Engineer: The target is Protein Hook homolog 3: MFNVESAERVELCESLLTWIQTFNVDASCQTVEDLTNGVVMAQVLQKIDPVYFDENWLNRIKTEVGDNWRLKISNLKKILKGILDYNHEILGQQINDFTLPDVNLIGEHSDAAELGRMLQLILGCAVNCEQKQGNLLEVSVCI
The starting minibinder is: NRYERAMAKAAKFFVSEYRKLKRAGLSEEEFEERLERLNNKFKAAMRKAMEAEAEREARRAAQ

Co-folded model of the target and the binder:
Amino acid sequence: MFNVESAERVELCESLLTWIQTFNVDASCQTVEDLTNGVVMAQVLQKIDPVYFDENWLNRIKTEVGDNWRLKISNLKKILKGILDYNHEILGQQINDFTLPDVNLIGEHSDAAELGRMLQLILGCAVNCEQKQGNLLEVSVCI
Amino acid sequence: NRYERAMAKAAKFFVSEYRKLKRAGLSEEEFEERLERLNNKFKAAMRKAMEAEAEREARRAAQ
């Protein structure tokens, strides 16, 4: 059942998890499973652009989730919406619908390939935030 | 595809270099400085990959 593309997507997810760990956020992020409730990803987005992903935005992410996969999916939807709105409103970009991660697979099944797609979007925010700041001389801090 | 392979290559490089930094026994200040440079290299490699993919997409759309 395994193919090379599937294994490569899982490996990419684990490499991006390592990159996420360098942000030193408060919540635990040792495993793929740790990321599935969305809390770490939300904290990373705030570090990338704290003006857009402010405390009001972050407070909408529920931190007491446990193993409740429905709450995980709720958080992941808010994060994905935040990423899409950020790209549209701040970066001037539209993310293609058929490249979107399946948040149900992430929250319900801890799917590493789909989590990796979410992490790629977050990486895109970090890369494009720096490009926008350099071109427009914005005062916001980007990591 | 070409974009996914470029990202995977850059990510593997990042992980390898990050592990070397952690093993080097650096002071906290030197570790943070070198990590910042590594992060900048990683994001630059990703930017290059994203720009190349955007260029290919524009070419496909014009056909």
Where do they meet?

Analyst: Binder helix 1 runs along target residues R9 through T22 and reaches Q120. Helix 2 covers the target's W19, L123, V127 and E130. All structures and binding outcomes here are computed predictions, not measurements.

Engineer: Binder K12 and K43 form salt bridges with target E11 and E130, and V15 touches target S15 and T18. Is K12Y/V15H/K43H a stronger binder?

Analyst: No, it's predicted to be far weaker. All three replacements make hydrogen bonds, but both salt bridges vanish, and H43 lacks lysine's contacts with target A126 and I143. The gains probably fail to cover the losses.

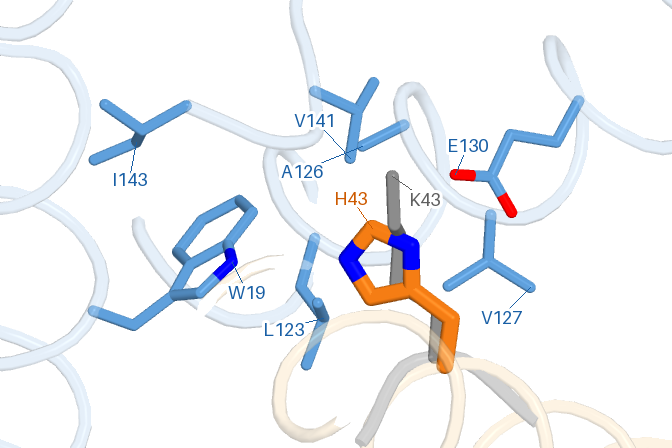
K43H near target V127 and E130, with the old side chain gray, the new orange and target residues blue. The close-ups each come from a single predicted structure, whose polar contacts are dashed; the text follows the consensus of the predictions, so the two can differ.

Engineer: Binder A8 grazes target L12, and M50 rests against target V127. Would you expect A8G/M50Y to loosen the hold?

Analyst: Yes, the predicted hold loosens greatly. Both contacts persist, though binder F14 leaves target T18. Glycine may destabilize helix 1, or tyrosine's hydroxyl may suit the nonpolar patch poorly.

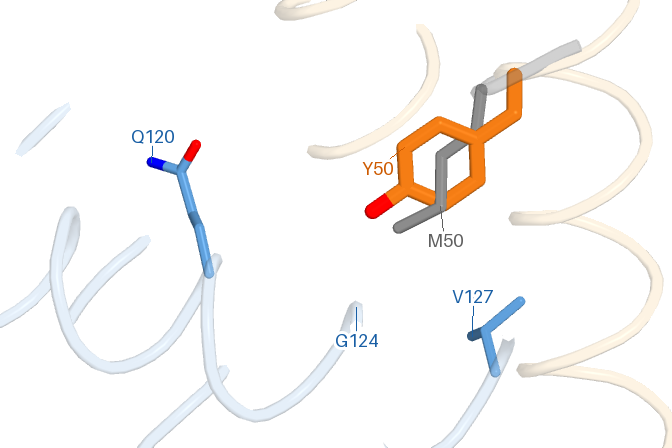
M50Y beside target Q120, G124 and V127.

Engineer: Binder N39 hydrogen-bonds to target W19, while A8 and N40 brush target L12 and E130. How does A8V/N39M/N40K affect binding?

Analyst: It sharply erodes predicted binding. The mutant has no reliable modeled placement, so contacts can't explain why.

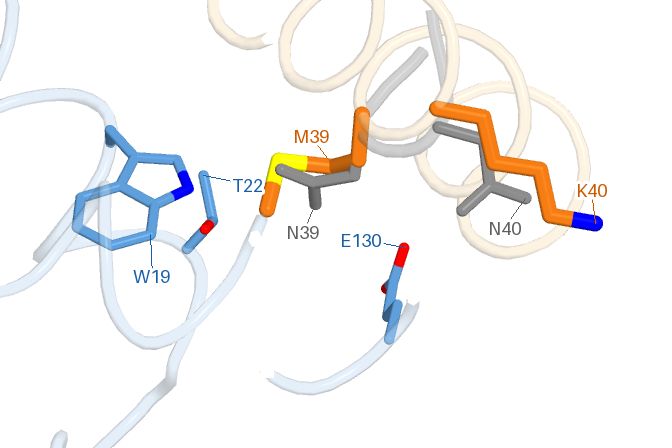
N39M/N40K with target W19, T22 and E130.

Engineer: Binder E4 pairs with target R9, and K43 reaches target A126, V127, E130 and I143. What happens with E4W/K43Q?

Analyst: Predicted binding gets weaker. W4 lies against target R9, L12 and Q120, but Q43 keeps only target V127, which binder M50 leaves. Thinner contact along helix 2 may be the cost.

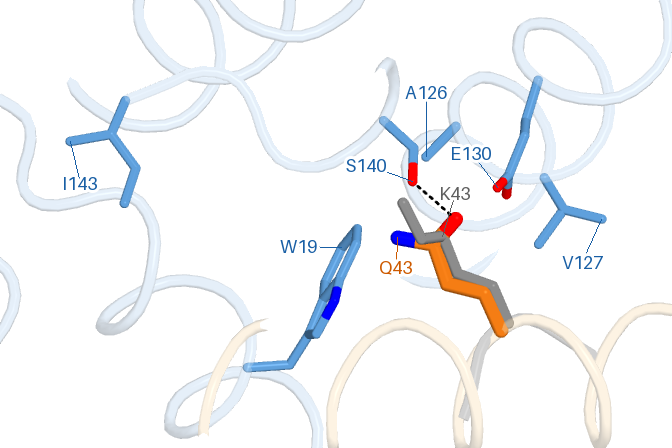
K43Q near target A126, V127 and E130.

Engineer: Binder N1 has no steady partner, and A8 only skims target L12. Would N1D/A8L make the binder better?

Analyst: Probably, yes; predicted binding improves, and this becomes the parent sequence. D1 remains unengaged, while L8 nestles against target E8, E11 and L12. Leucine's longer reach plausibly helps, though the changes aren't separated.

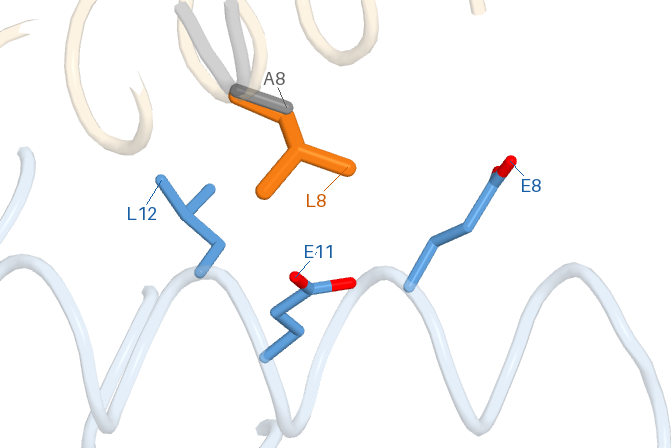
A8L beside target E8, E11 and L12.

Engineer: Binder E4 bridges to target R9, and M7 meets target L12 and Q120. Is E4L/M7L a stronger binder?

Analyst: Yes, it's predicted to be stronger and becomes the parent sequence. L4 lies along target E5, E8 and R9, while L7 keeps target Q120. Leucine may suit the carbon stems of those charged residues while avoiding repulsion from the glutamates.

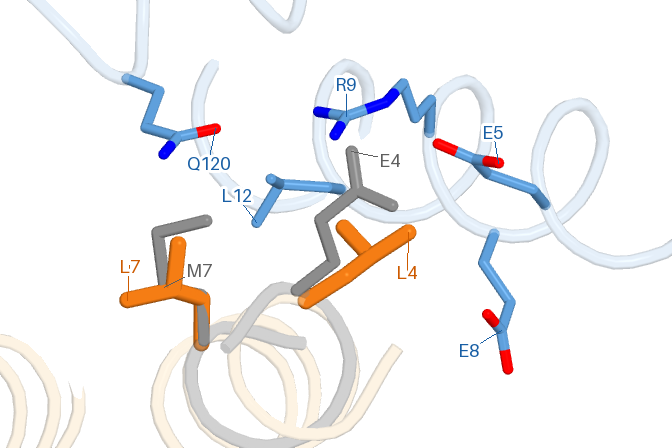
E4L/M7L with target E5, E8, R9, L12 and Q120.

Engineer: Binder L4 has those contacts, and F14 spans target T18, W19 and T22. Would you expect L4E/F14V to loosen the hold?

Analyst: Yes, the modeled hold is far looser. E4 regains its salt bridge with target R9 but gives up leucine's packing, and V14 misses target T22. Lost nonpolar coverage likely outweighs new contacts elsewhere.

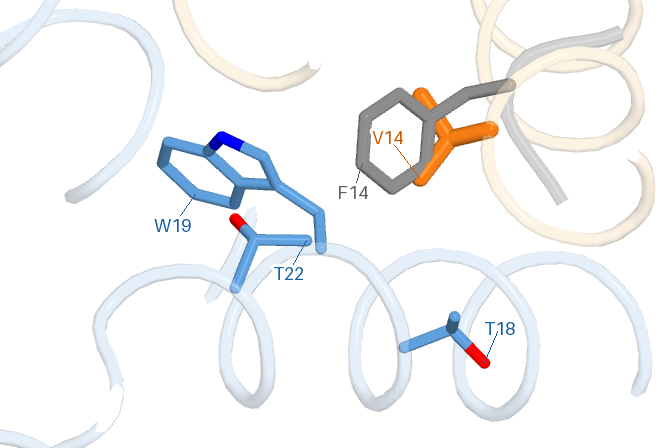
F14V beside target T18, W19 and T22.

Engineer: Binder R5 grazes target E8, K12 pairs with target E11, and Y18 covers target T18 and T22. Briefly, what does R5K/K12F/Y18S do?

Analyst: It severely erodes predicted binding, and the binder shifts. K5 gains a salt bridge to target E8, but F12 can't form one with target E11, and S18 hardly reaches target T18. Either loss could matter.

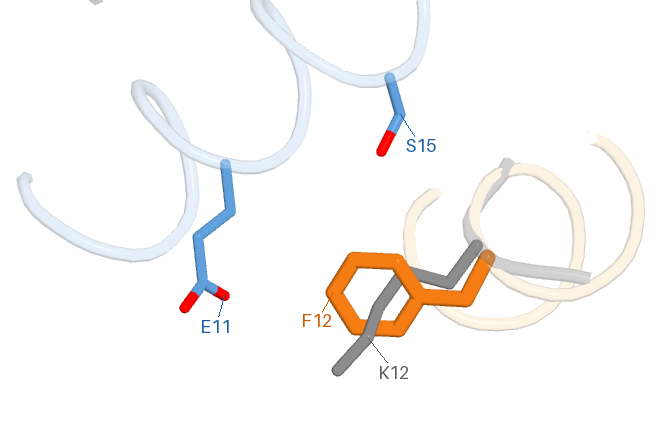
K12F near target E11 and S15.

Engineer: Binder L8 contacts target E8, E11 and L12, and K12 bridges to that same E11. What happens with L8P/K12N?

Analyst: Predicted binding gets much weaker. The binder moves, P8 only brushes target L12, and N12 has no steady partner. Proline lacks a backbone hydrogen-bond donor and probably distorts helix 1.

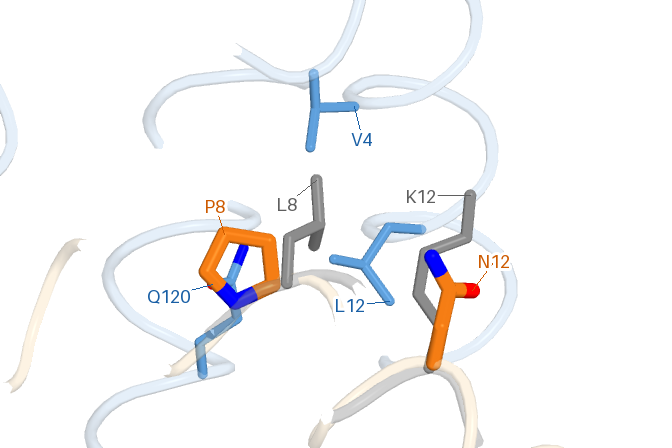
L8P/K12N near target V4, L12 and Q120, with the old binder laid onto the new pose.

Engineer: Binder Y3 skims target Q120, and N39 now only grazes target W19 and T22. Would Y3L/N39L make the binder better?

Analyst: Probably not; the prediction is worse. Both leucines stay peripheral. Binder R47 gains a salt bridge to target E130, but F14 and M50 lose target T22 and V127, so the cost may be indirect.

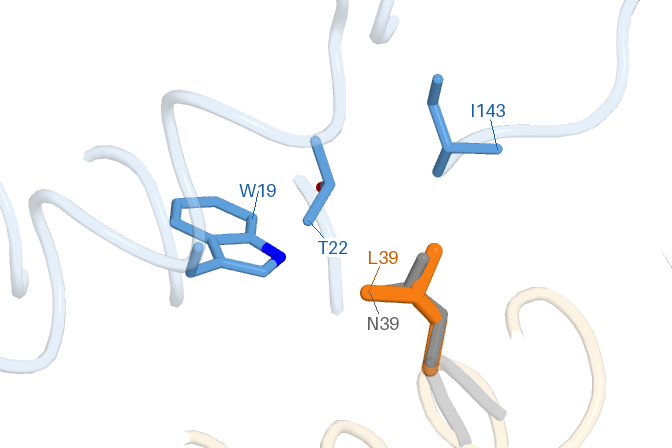
N39L with target W19, T22 and I143.

Engineer: Binder F42 sits against target W19 and L123, and M46 shares that leucine. Is F42K/M46E a stronger binder?

Analyst: No, it's predicted to be far weaker. No dependable bound arrangement emerges, but burying charges against this hydrophobic patch is probably costly.

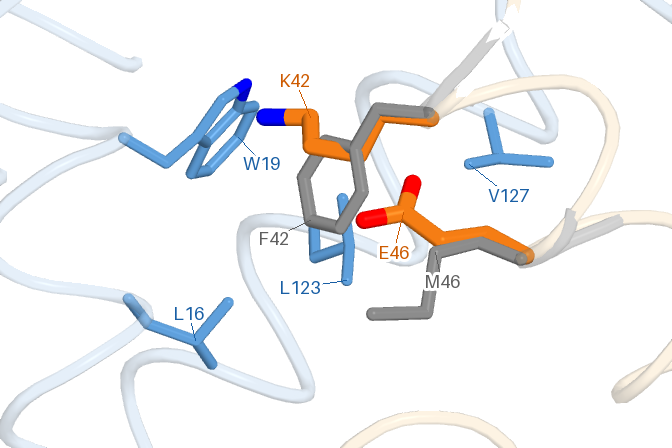
F42K/M46E laid onto the earlier design's pose, near target L16, W19, L123 and V127.

Engineer: Binder R5 brushes target E8, and M50 lies over target G124 and V127. Would you expect R5V/M50K to loosen the hold?

Analyst: Yes, the predicted hold loosens markedly. V5 stays marginal, while K50 leaves the patch and merely grazes target N128. That suggests position 50 needs a nonpolar side chain.

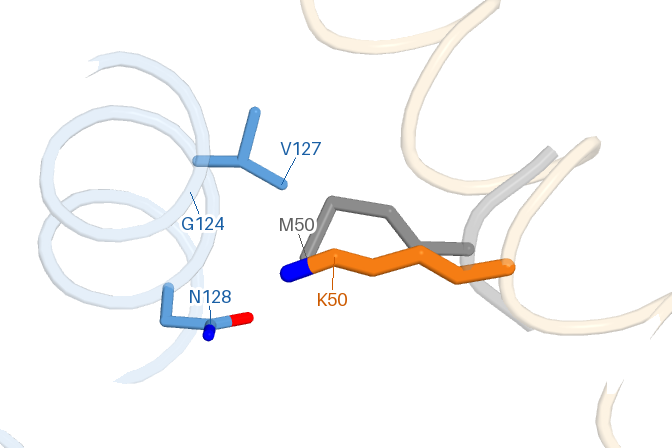
M50K near target G124, V127 and N128.

Engineer: Binder N39 skims target W19 and T22, K43 engages target V127, E130 and I143, and M50 covers target G124 and V127. How does N39L/K43Y/M50F affect binding?

Analyst: It boosts predicted binding, giving a new parent sequence. Y43 hydrogen-bonds to target W19 and spreads across it and target L123, A126, V127 and E130. F50 adds target L123, while L39 stays peripheral. Broader aromatic packing plausibly repays the lost salt bridge, though no single change can take the credit.

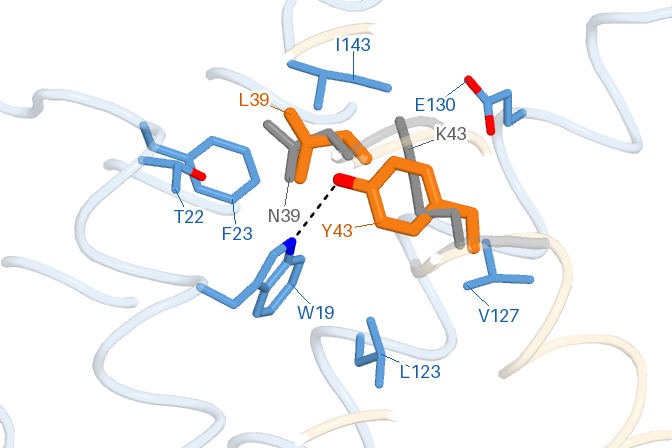
N39L/K43Y with target W19, T22, L123, V127 and E130.

Engineer: Binder D1 sits near the like-charged target E5, and Y3 now hydrogen-bonds to target Q120. What happens with D1S/Y3L?

Analyst: Nothing really; predicted binding is roughly unchanged, so the parent sequence stays. S1 removes the repulsion, L3 loses the hydrogen bond, and packing reshuffles elsewhere. These effects may cancel.

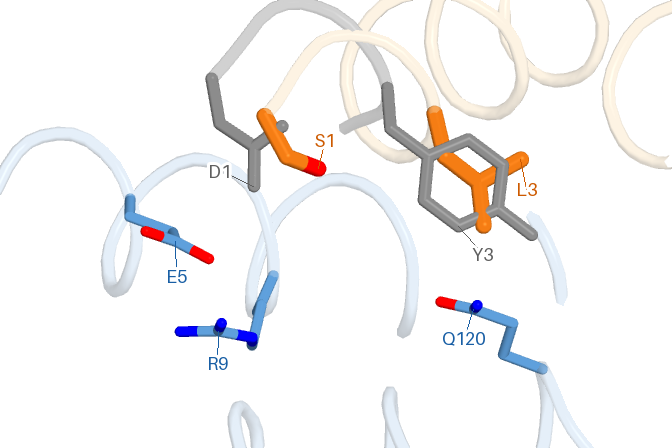
D1S/Y3L near target E5, R9 and Q120.

Engineer: Binder Y18 leans on target T18 and T22, while A45 has no steady contact. Would Y18K/A45G make the binder better?

Analyst: Probably not; the prediction looks unchanged, and the parent sequence stands. K18 reaches both threonines, so its long carbon chain apparently substitutes for the ring.

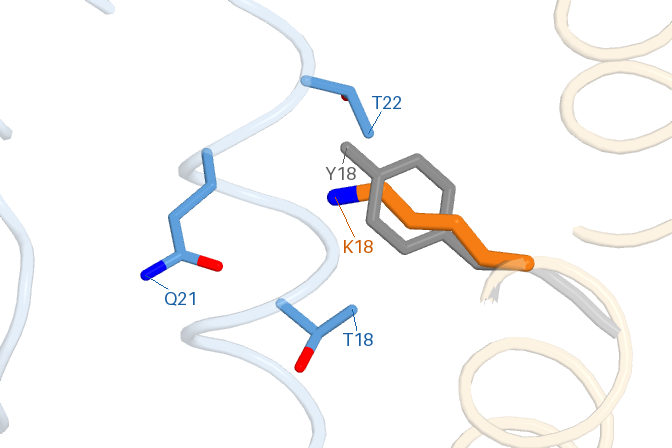
Y18K beside target T18, Q21 and T22.

Engineer: Binder A10 and R37 lack steady partners, and N40 grazes target E130. Is A10V/R37K/N40K a stronger binder?

Analyst: No, it's predicted to bind about as well, and isn't kept. V10 and K37 remain unengaged and K40 only brushes target E130, probably leaving the interface much as it is.

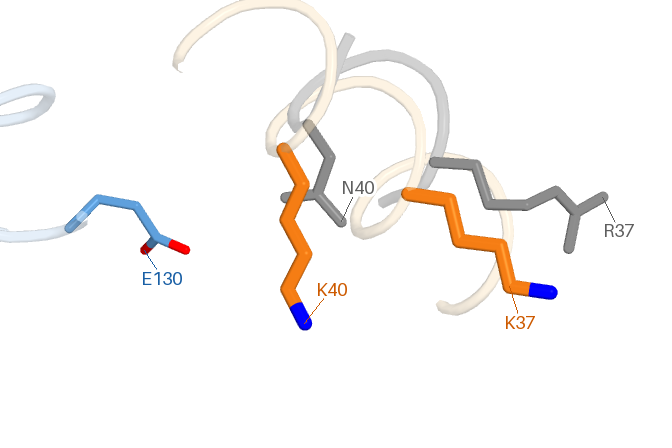
R37K/N40K with target E130.

Engineer: Binder D1 is near target E5, and L8 contacts target E8, E11 and L12. Would you expect D1G/L8A to loosen the hold?

Analyst: No, the predicted hold is about the same, and the parent sequence stays. G1 has no steady contact, and A8 just skims target L12. Relief from charge repulsion may offset lost packing, or leucine may be dispensable in this background.

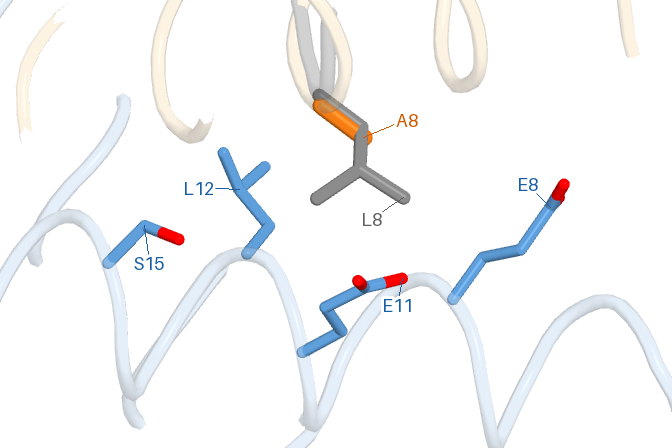
L8A beside target E8, E11, L12 and S15.

Engineer: Which design comes out best overall?

Analyst: The one carrying N1D/E4L/M7L/A8L/N39L/K43Y/M50F. It has a confidently modeled interface and is predicted to bind far better than the start: DRYLRALLKAAKFFVSEYRKLKRAGLSEEEFEERLERLLNKFYAAMRKAFEAEAEREARRAAQ

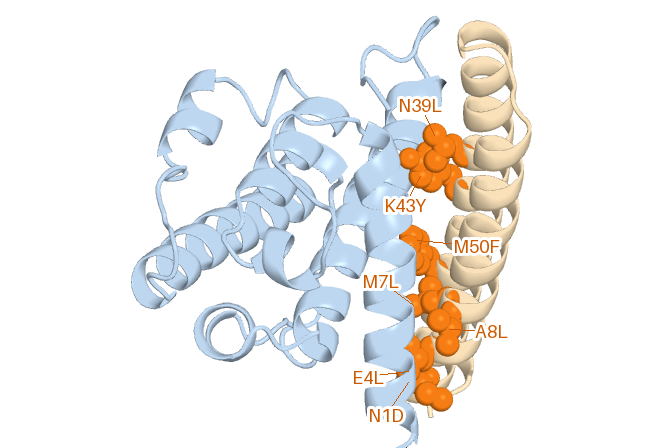
The whole final complex, with the target pale blue, the binder pale orange and side chains that differ from the start as orange spheres.

Engineer: What does this target want from a binder?

Analyst: The predictions favor broad nonpolar coverage from both helices, though grouped changes make individual roles inferences. On binder helix 2, that means hydrophobic F42, M46 and F50 over the target's W19, L123 and V127 patch, with Y43 supplying both a ring and a hydrogen bond.

On binder helix 1, they favor leucines at 4 and 7, a large hydrophobe at 14, and lysine at 12 to pair with target E11. Position 18 seems to need enough length to reach target T18 and T22. Leucine fits at 8, though alanine can serve, and peripheral positions 10, 37 and 45 tolerate the changes tried.

They argue against charges at binder positions 42, 46 and 50, short side chains at 14 and 18, and glycine or proline at 8. Trading away a salt bridge looks favorable only where broader packing replaces it.